Biochemist: The target is a DUF7344 domain-containing protein from Halobacteria: MRERETATNTPVGVTTPSLDTVFDILADRRRRFVLYHLYDAVDGVSTVEELVDFVAAHEPDDGPSRDELQIALYHIHLPKLEEAGVIEHDQRSETIRYWAQPSLEEWLEHAAYKERDS

The starting nanobody, numbered sequentially like the target, is: QVQLVESGGGVVQPGRSLRLSCAASGSISNLLLMGWYRQAPGKQRELVASIFVGSGTTNYADSVKGRFTISRDNSKNTMYLQMNSLKPEDTAVYYCYAFELGPWDDPDGNGVLYWGQGTQVTVSS

Predicted starting complex, target first:
């Protein structure tokens, strides 16, 4: 199957991450679960509150508290995703827009099947 | 921990074939995928091929489609790269890699990218 040439058709401000960047994004469990939620979100849009709730619901019993997760998402994970061009964070409305990348989505689909759906 | 051991590199003439192997050990049930990178001198690393552990779905770089075939032996956690119709442009150090998602119940749950040491493939007349 021919690889899609989506990089040339991507809106301004959205880029295809390098493979090293994909590995770095997917290395953190919290970042993976943020992306699982966004992947399923209507029009790729979610609130930060919804992301924190989703990640917290999937943490093990001895994992970080919801407050700890909120701090980490705000200061570490969402900034990393935004720097990679995978999301846009509108801090005024506290909304996140996800920018789909074909190669990243293939990895997310398989990762979600392995760790969320199984 | 996953440990990766590569073999099968060498020097061959254009048009010939080589078969690379990568044996993985350790906590294999957590692997998302395995694959091959290559890096020629002065060039960026290039993803060559990958295979998802669960589904067996494969992906290839355009430069190798139809010539290279990635496969995995489910019983031994060994990955292979069959390289046919080799060209001088295929000359590179080939690295196998594996990406592990981490234990499901670990609070840190971090994925880990493992690399092999690399095996040289040289295609020259």
């Amino acid at each position: 199957m021919r690889e899609r040439e989506t990089a040339t058709n991507t809106p301004v401000g959205v880029t295809t991450p390098s493979l090293d960047t994909v590995f770095d994004i997917l290395a953190d469990r919290r970042r993976r679960f943020v992306l699982y939620h966004l992947y399923d979100a209507v029009d790729g849009v979610s609130t930060v509150e919804e992301l924190v709730d989703f990640v917290a619901a999937h943490e093990p019993d001895d994992g970080p508290s919801r407050d700890e997760l909120q701090i980490a998402l705000y200061h570490i994970h969402l900034p990393k995703l935004e720097e990679a061009g995978v999301i846009e964070h509108d801090q005024r409305s506290e909304t996140i827009r996800y920018w789909a990348q074909p190669s990243l989505e293939e990895w997310l689909e398989h990762a979600a099947y392995k760790e969320r759906d199984s | 921990q996953v440990q990766l051991v590569e073999s099968g590199g060498g020097v061959v003439q254009p048009g010939r074939s080589l078969r690379l192997s990568c044996a993985a050990s350790g906590s294999i049930s957590n692997l998302l995928l395995m694959g091959w990178y290559r890096q020629a001198p002065g060039k960026q690393r290039e993803l060559v091929a990958s295979i998802f552990v669960g589904s067996g779905t494969t992906n290839y770089a355009d430069s190798v489609k139809g010539r290279f075939t990635i496969s995995r032996d489910n019983s031994k956690n060994t990955m292979y790269l069959q390289m046919n119709s080799l060209k001088p442009e295929d000359t590179a150090v080939y690295y196998c890699y594996a990406f592990e998602l981490g234990p499901w119940d670990d609070p840190d749950g971090n994925g880990v990218l493992y690399w092999g040491q690399g095996t040289q493939v040289t295609v020259s007349s």

Structural biologist: All structures and outcomes here come from computation, not experiment.

Biochemist: In the binder's CDR3, Gly111 makes a backbone-to-backbone hydrogen bond with target Ala27. Is Gly111→Ala worth it?

Structural biologist: Probably, yes. A gain in binding is predicted. Alanine keeps the bond and also packs against Ala27, so its methyl probably fills a small gap. This mutant becomes the template.

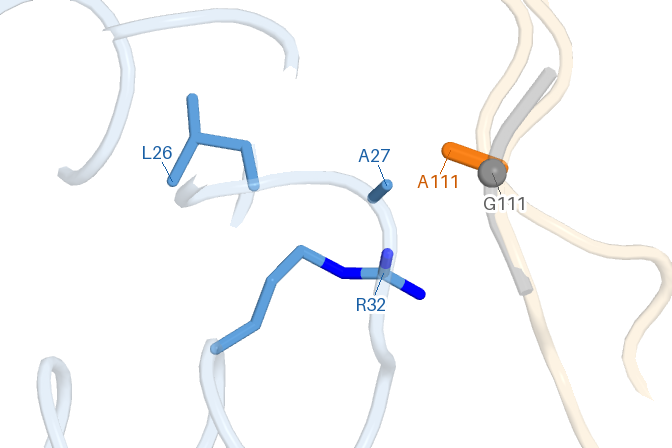
Gly111→Ala beside target Leu26, Ala27 and Arg32, with old side chains gray, new ones orange and target residues blue. The close-ups each come from a single predicted structure, whose polar contacts are dashed; the discussion ignores those that don't recur across predictions.

Biochemist: CDR3's Leu101 rests against target Arg32, Ala111 and Lys114. What's the verdict on Leu101→Phe?

Structural biologist: Unfavourable, with far weaker predicted binding and no reliable binding pose. The rigid ring may fit this site less readily than leucine. The template stays.

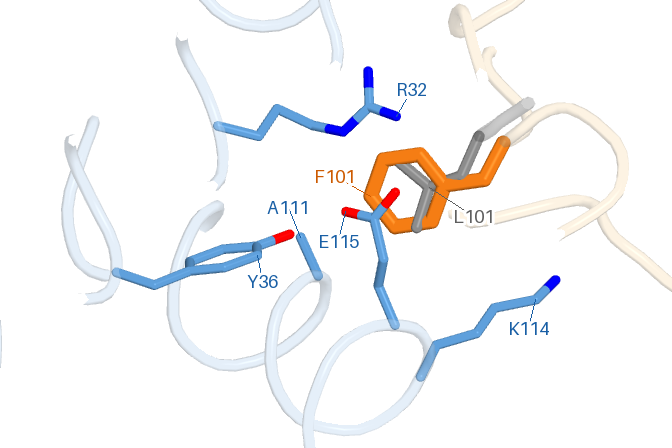
Leu101→Phe with target Arg32, Tyr36, Ala111, Lys114 and Glu115.

Biochemist: Phe52, in CDR2, lies against target Glu106, Trp107 and His110. Could Phe52→Lys weaken the interaction?

Structural biologist: Yes, it likely weakens it greatly, and the binder cannot be placed with confidence. Lysine could in principle pair with Glu106, but losing a broad ring against tryptophan and histidine probably costs more. Phe52 stays.

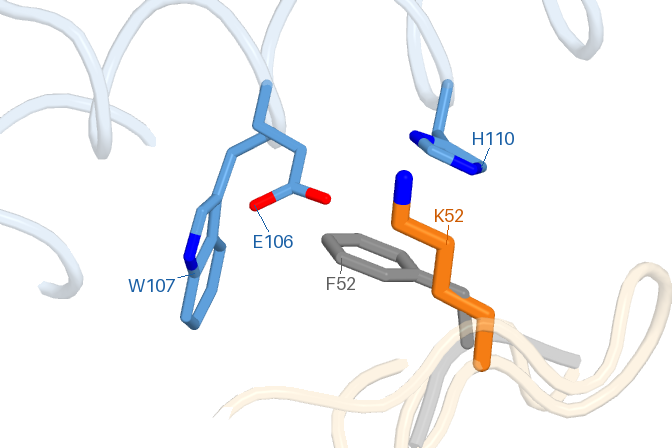
Phe52→Lys, laid onto the template's pose, with target Glu106, Trp107 and His110.

Biochemist: Nearby Gly54 has no consistent contact with the target. Does Gly54→Asp make the binder stick better?

Structural biologist: Yes, predicted binding improves. Aspartate forms a salt bridge with target Lys114, which likely turns an idle position into a useful one. This is the new template.

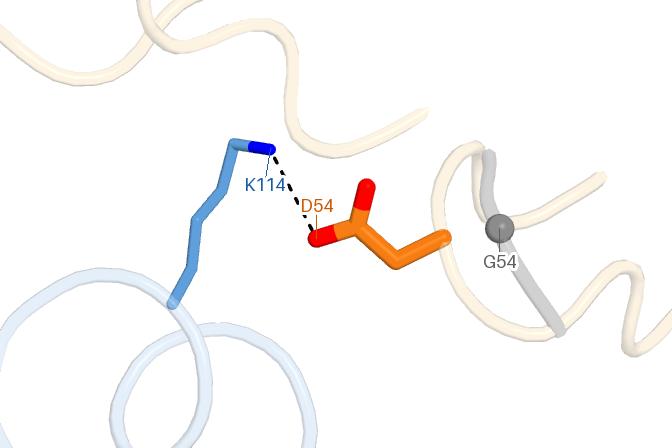
Gly54→Asp with target Lys114.

Biochemist: In this template, Leu101 touches target Glu115 as well as Arg32, Ala111 and Lys114. Is Leu101→Val worth making?

Structural biologist: Probably not; binding is predicted to fall sharply, with no dependable pose. Valine is hydrophobic too, but it is shorter and branches close to the backbone, so it may not reach leucine's partners. Leucine stays.

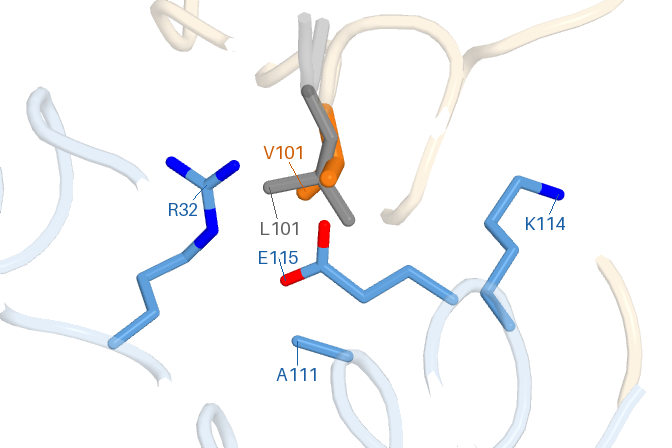
Leu101→Val with target Arg32, Ala111, Lys114 and Glu115.

Biochemist: CDR1's Leu32 nestles against target Trp107, His110 and Ala111. What's the verdict on Leu32→Thr?

Structural biologist: Unfavourable: predicted binding is much weaker and the pose uncertain. Smaller, more polar threonine probably covers this largely nonpolar helix face poorly. The template is unchanged.

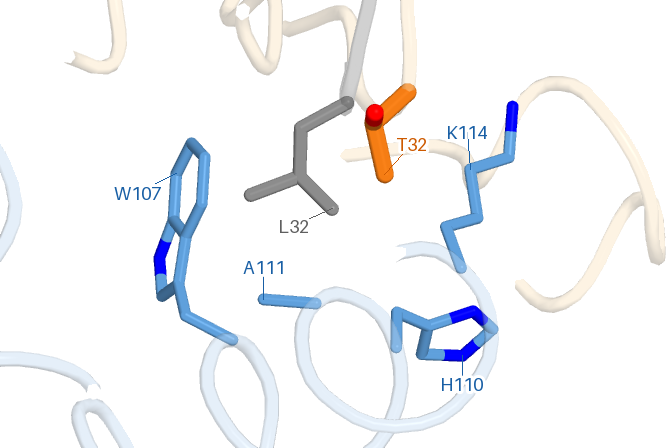
Leu32→Thr with target Trp107, His110, Ala111 and Lys114.

Biochemist: Besides those Leu32 contacts, CDR1's Asn30 touches target Lys114, and CDR3's Leu113 touches target Phe23. Could Asn30→Ser + Leu32→Phe + Leu113→Lys weaken the interaction?

Structural biologist: Yes, it likely weakens it severely, and no convincing pose emerges. A ring might crowd position 32, or a charge might sit badly against Phe23, but the three effects cannot be separated. None is kept.

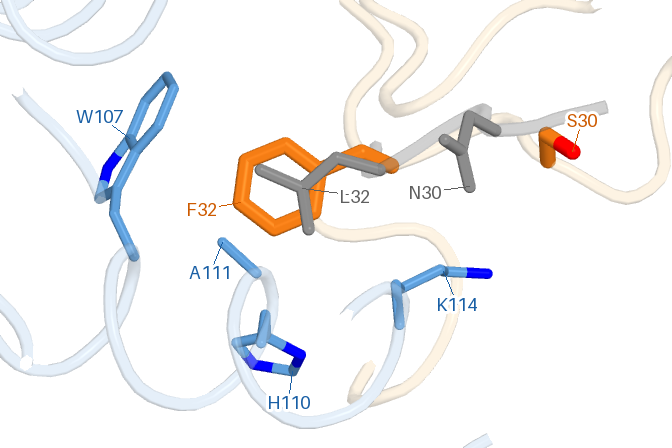
Leu32→Phe and Asn30→Ser with target Trp107, His110, Ala111 and Lys114.

Biochemist: Leu33, also in CDR1, leans on target Trp107. Does Leu33→Asn tighten the binder's grip?

Structural biologist: Yes, stronger binding is predicted. Asparagine still packs against Trp107, and the binder's framework Tyr37 gains a hydrogen bond to target Asp20. The binder may settle a little differently, though the local contact alone does not explain the gain. This becomes the template.

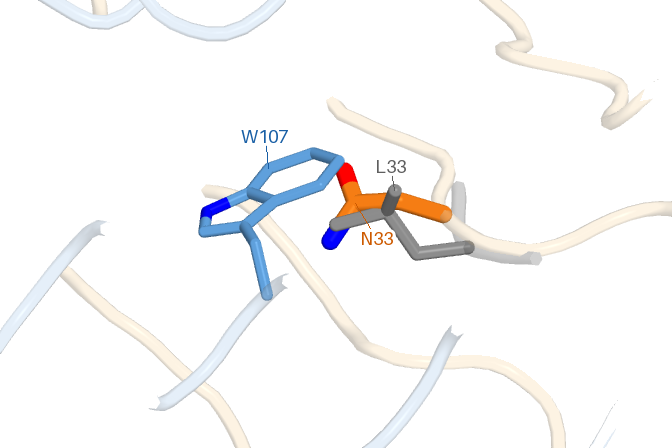
Leu33→Asn with target Trp107.

Biochemist: CDR3's Asp108 only grazes target Arg29 and Arg30. Is Asp108→Asn worth it?

Structural biologist: Not for binding; essentially no change is expected. Asparagine just brushes Arg30, suggesting that the negative charge contributes little despite the nearby arginines. The template keeps aspartate.

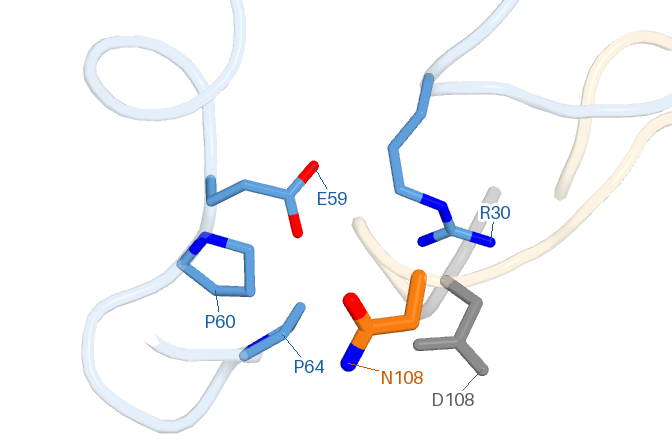
Asp108→Asn with target Arg30, Glu59, Pro60 and Pro64.

Biochemist: Thr57, in CDR2, has only slight contact with target Glu106 and His110. What's the verdict on Thr57→Ile?

Structural biologist: Neutral. Predicted binding is about the same. Isoleucine skims the same two residues, so its extra hydrophobic surface apparently finds little to cover. It is not carried forward.

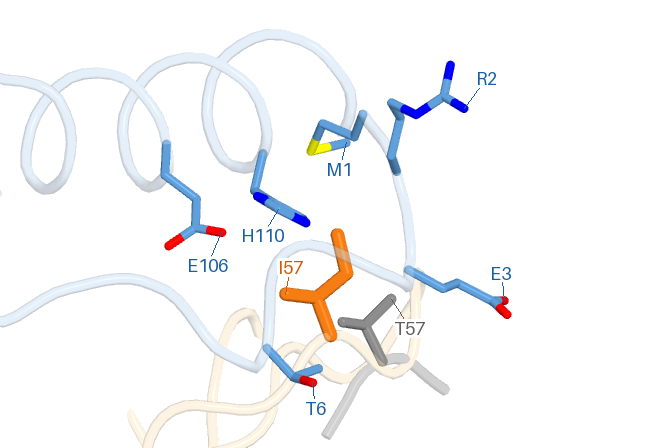
Thr57→Ile with target Glu106 and His110, plus Met1, Arg2, Glu3 and Thr6.

Biochemist: CDR3's Phe99 sits against target Phe23, Leu26 and Trp107. Could Phe99→Arg weaken the interaction?

Structural biologist: Yes, a large loss is predicted, with no trustworthy pose. Those partners form a hydrophobic patch, where burying a charge is probably costly. The template stands.

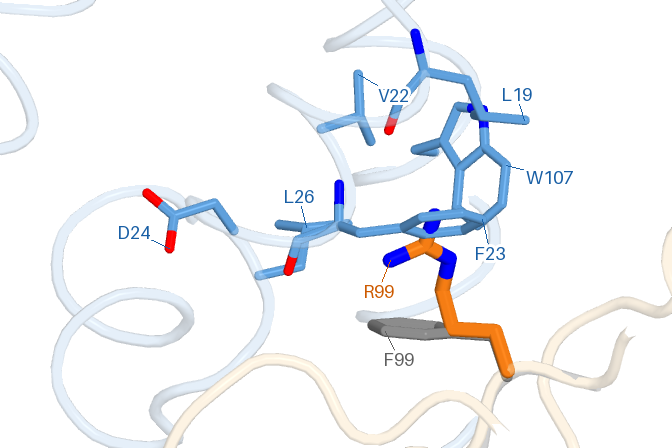
Phe99→Arg, laid onto the template's pose, with target Leu19, Phe23, Leu26 and Trp107.

Biochemist: Back to Leu101, against target Arg32, Ala111, Lys114 and Glu115. Does Leu101→Ala make the binder hold better?

Structural biologist: No, it makes predicted binding far worse. Alanine has no lasting target contact, and the binder's Ser55 loses its hydrogen bond to target His110. As with valine, the side chain seems too short, and the effect apparently spreads to CDR2. Leucine stays.

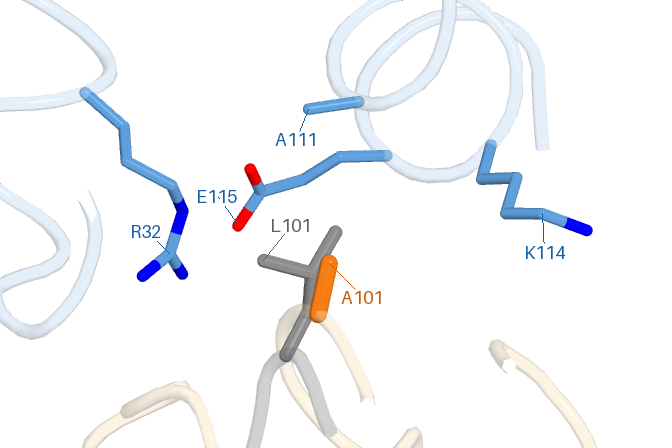
Leu101→Ala with target Arg32, Ala111, Lys114 and Glu115.

Biochemist: And Phe99 again, on target Phe23, Leu26 and Trp107: is Phe99→Leu worthwhile?

Structural biologist: Probably not; binding is predicted to fall, though less than with arginine. Leucine still meets Phe23 and Trp107 but loses Leu26. The patch seems to need the ring's reach as well as its hydrophobicity, so phenylalanine remains.

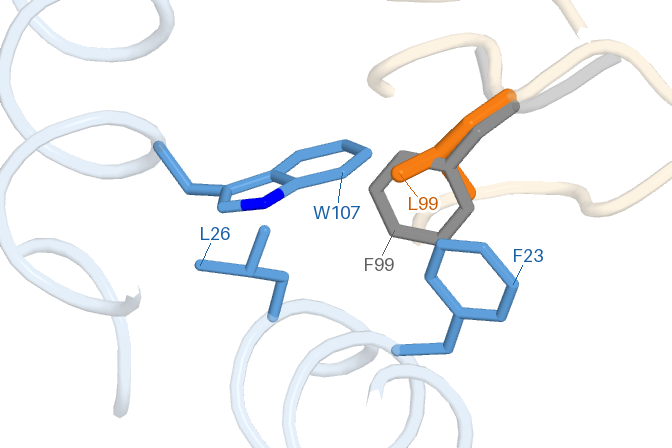
Phe99→Leu with target Phe23, Leu26 and Trp107.

Biochemist: CDR1's Leu31 hydrogen-bonds through its backbone to target Lys114, Thr57 grazes target Glu106 and His110, and CDR3's Trp104 has no regular target contact. What's the verdict on Leu31→Ile + Thr57→Ser + Trp104→Glu?

Structural biologist: Favourable: predicted binding improves. Ser57 hydrogen-bonds to Glu106. Ile31 loses the backbone bond and only brushes Lys114, while the binder's Leu32 now packs against that lysine. Glu104 makes no stable contact. The serine's bond may help, but no single substitution can be credited. All three enter the template.

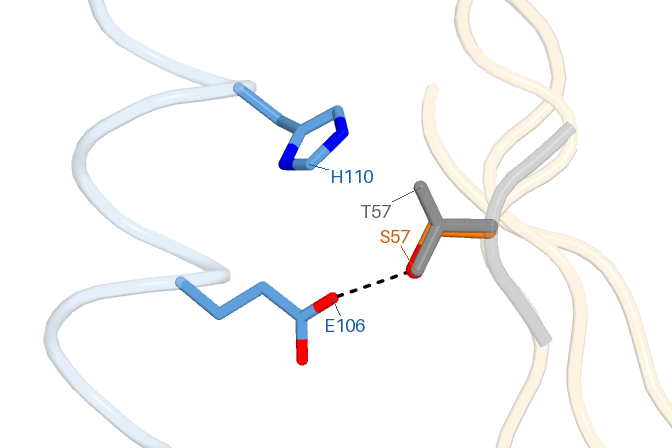
Thr57→Ser with target Glu106 and His110.

Biochemist: Asp108 now makes a backbone hydrogen bond to target Arg30. Could Asp108→Glu weaken the interaction?

Structural biologist: Unlikely; predicted binding stays similar. Glutamate keeps that bond, and the binder's Asn110 gains one to Arg30 without evident benefit. Together with the asparagine mutant, this suggests that the side chain at 108 matters little. The template stays.

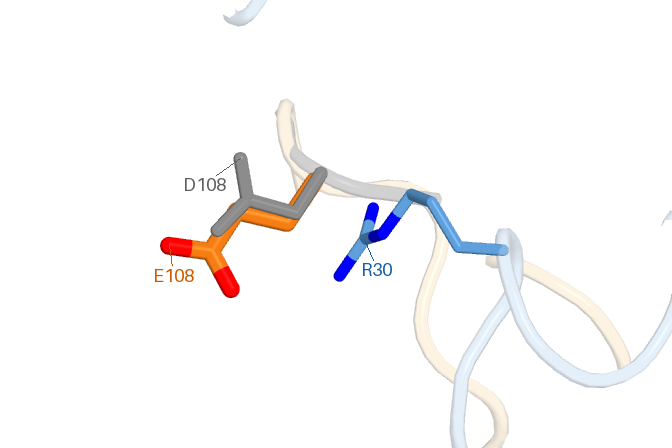
Asp108→Glu with target Arg30.

Biochemist: CDR1's Ser29 bonds through its backbone to target Lys114, Leu101 contacts target Arg32, Ala111 and Lys114, and CDR3's Asn110 hydrogen-bonds to the backbone of target Arg29. Does Ser29→Ala + Leu101→Phe + Asn110→Leu make the binder stick better?

Structural biologist: No, predicted binding is worse. Ala29 keeps its bond. Phe101 packs against the target's Arg32, Ala111 and Glu115 but not Lys114, and Leu110 loses asparagine's bond, just skimming target Ala27 and Asp28. The loop seems to shift: the binder's Gly109 trades its backbone bond to target Arg32 for one to Arg29, and its Pro107 gains one to Arg30. Phenylalanine can therefore be accommodated here, though its earlier showing alone makes it a suspect. The blame cannot be assigned, and none is kept.

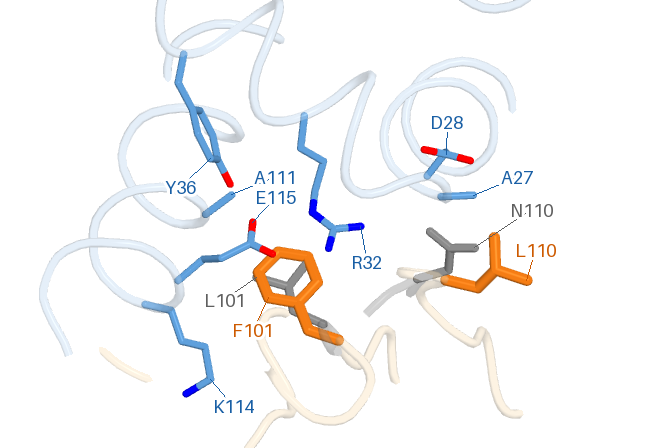
Leu101→Phe and Asn110→Leu with target Ala27, Asp28, Arg32, Ala111, Lys114 and Glu115.

Biochemist: Which design comes out best overall?

Structural biologist: The one carrying Leu31→Ile + Leu33→Asn + Gly54→Asp + Thr57→Ser + Trp104→Glu + Gly111→Ala. It has a confidently modelled interface and far better predicted binding than the start.

Its sequence is: QVQLVESGGGVVQPGRSLRLSCAASGSISNILNMGWYRQAPGKQRELVASIFVDSGSTNYADSVKGRFTISRDNSKNTMYLQMNSLKPEDTAVYYCYAFELGPEDDPDGNAVLYWGQGTQVTVSS

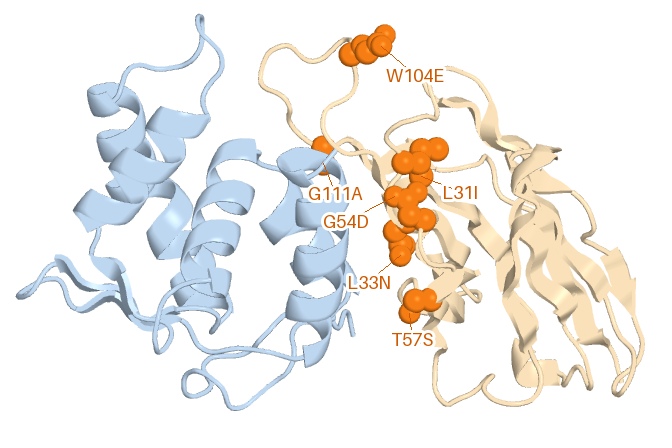
The whole final complex, with the target pale blue, the binder pale orange and side chains that differ from the start as orange spheres.

Biochemist: So what does this target want from a binder?

Structural biologist: The predictions favor well-fitted hydrophobic side chains against its helices. That means phenylalanine at binder position 99 on target Phe23, Leu26 and Trp107, and another at 52 on Glu106, Trp107 and His110. Leucine suits 32, against the target's Trp107, His110 and Ala111, and 101, between its Arg32, Ala111 and Lys114. The binder's Tyr37, Leu47, Tyr97 and Leu113 cover target Leu19 and Phe23, though none is tested alone.

Around that core, the predictions favor aspartate at binder position 54 for target Lys114, alanine at 111 against target Ala27, and asparagine at 33 beside target Trp107. Serines at 55 and 57 supply hydrogen bonds to target His110 and Glu106, while position 108 tolerates conservative changes. They argue against a positive charge at 52 or 99, smaller side chains at 32, 99 or 101, and a phenylalanine ring at 101.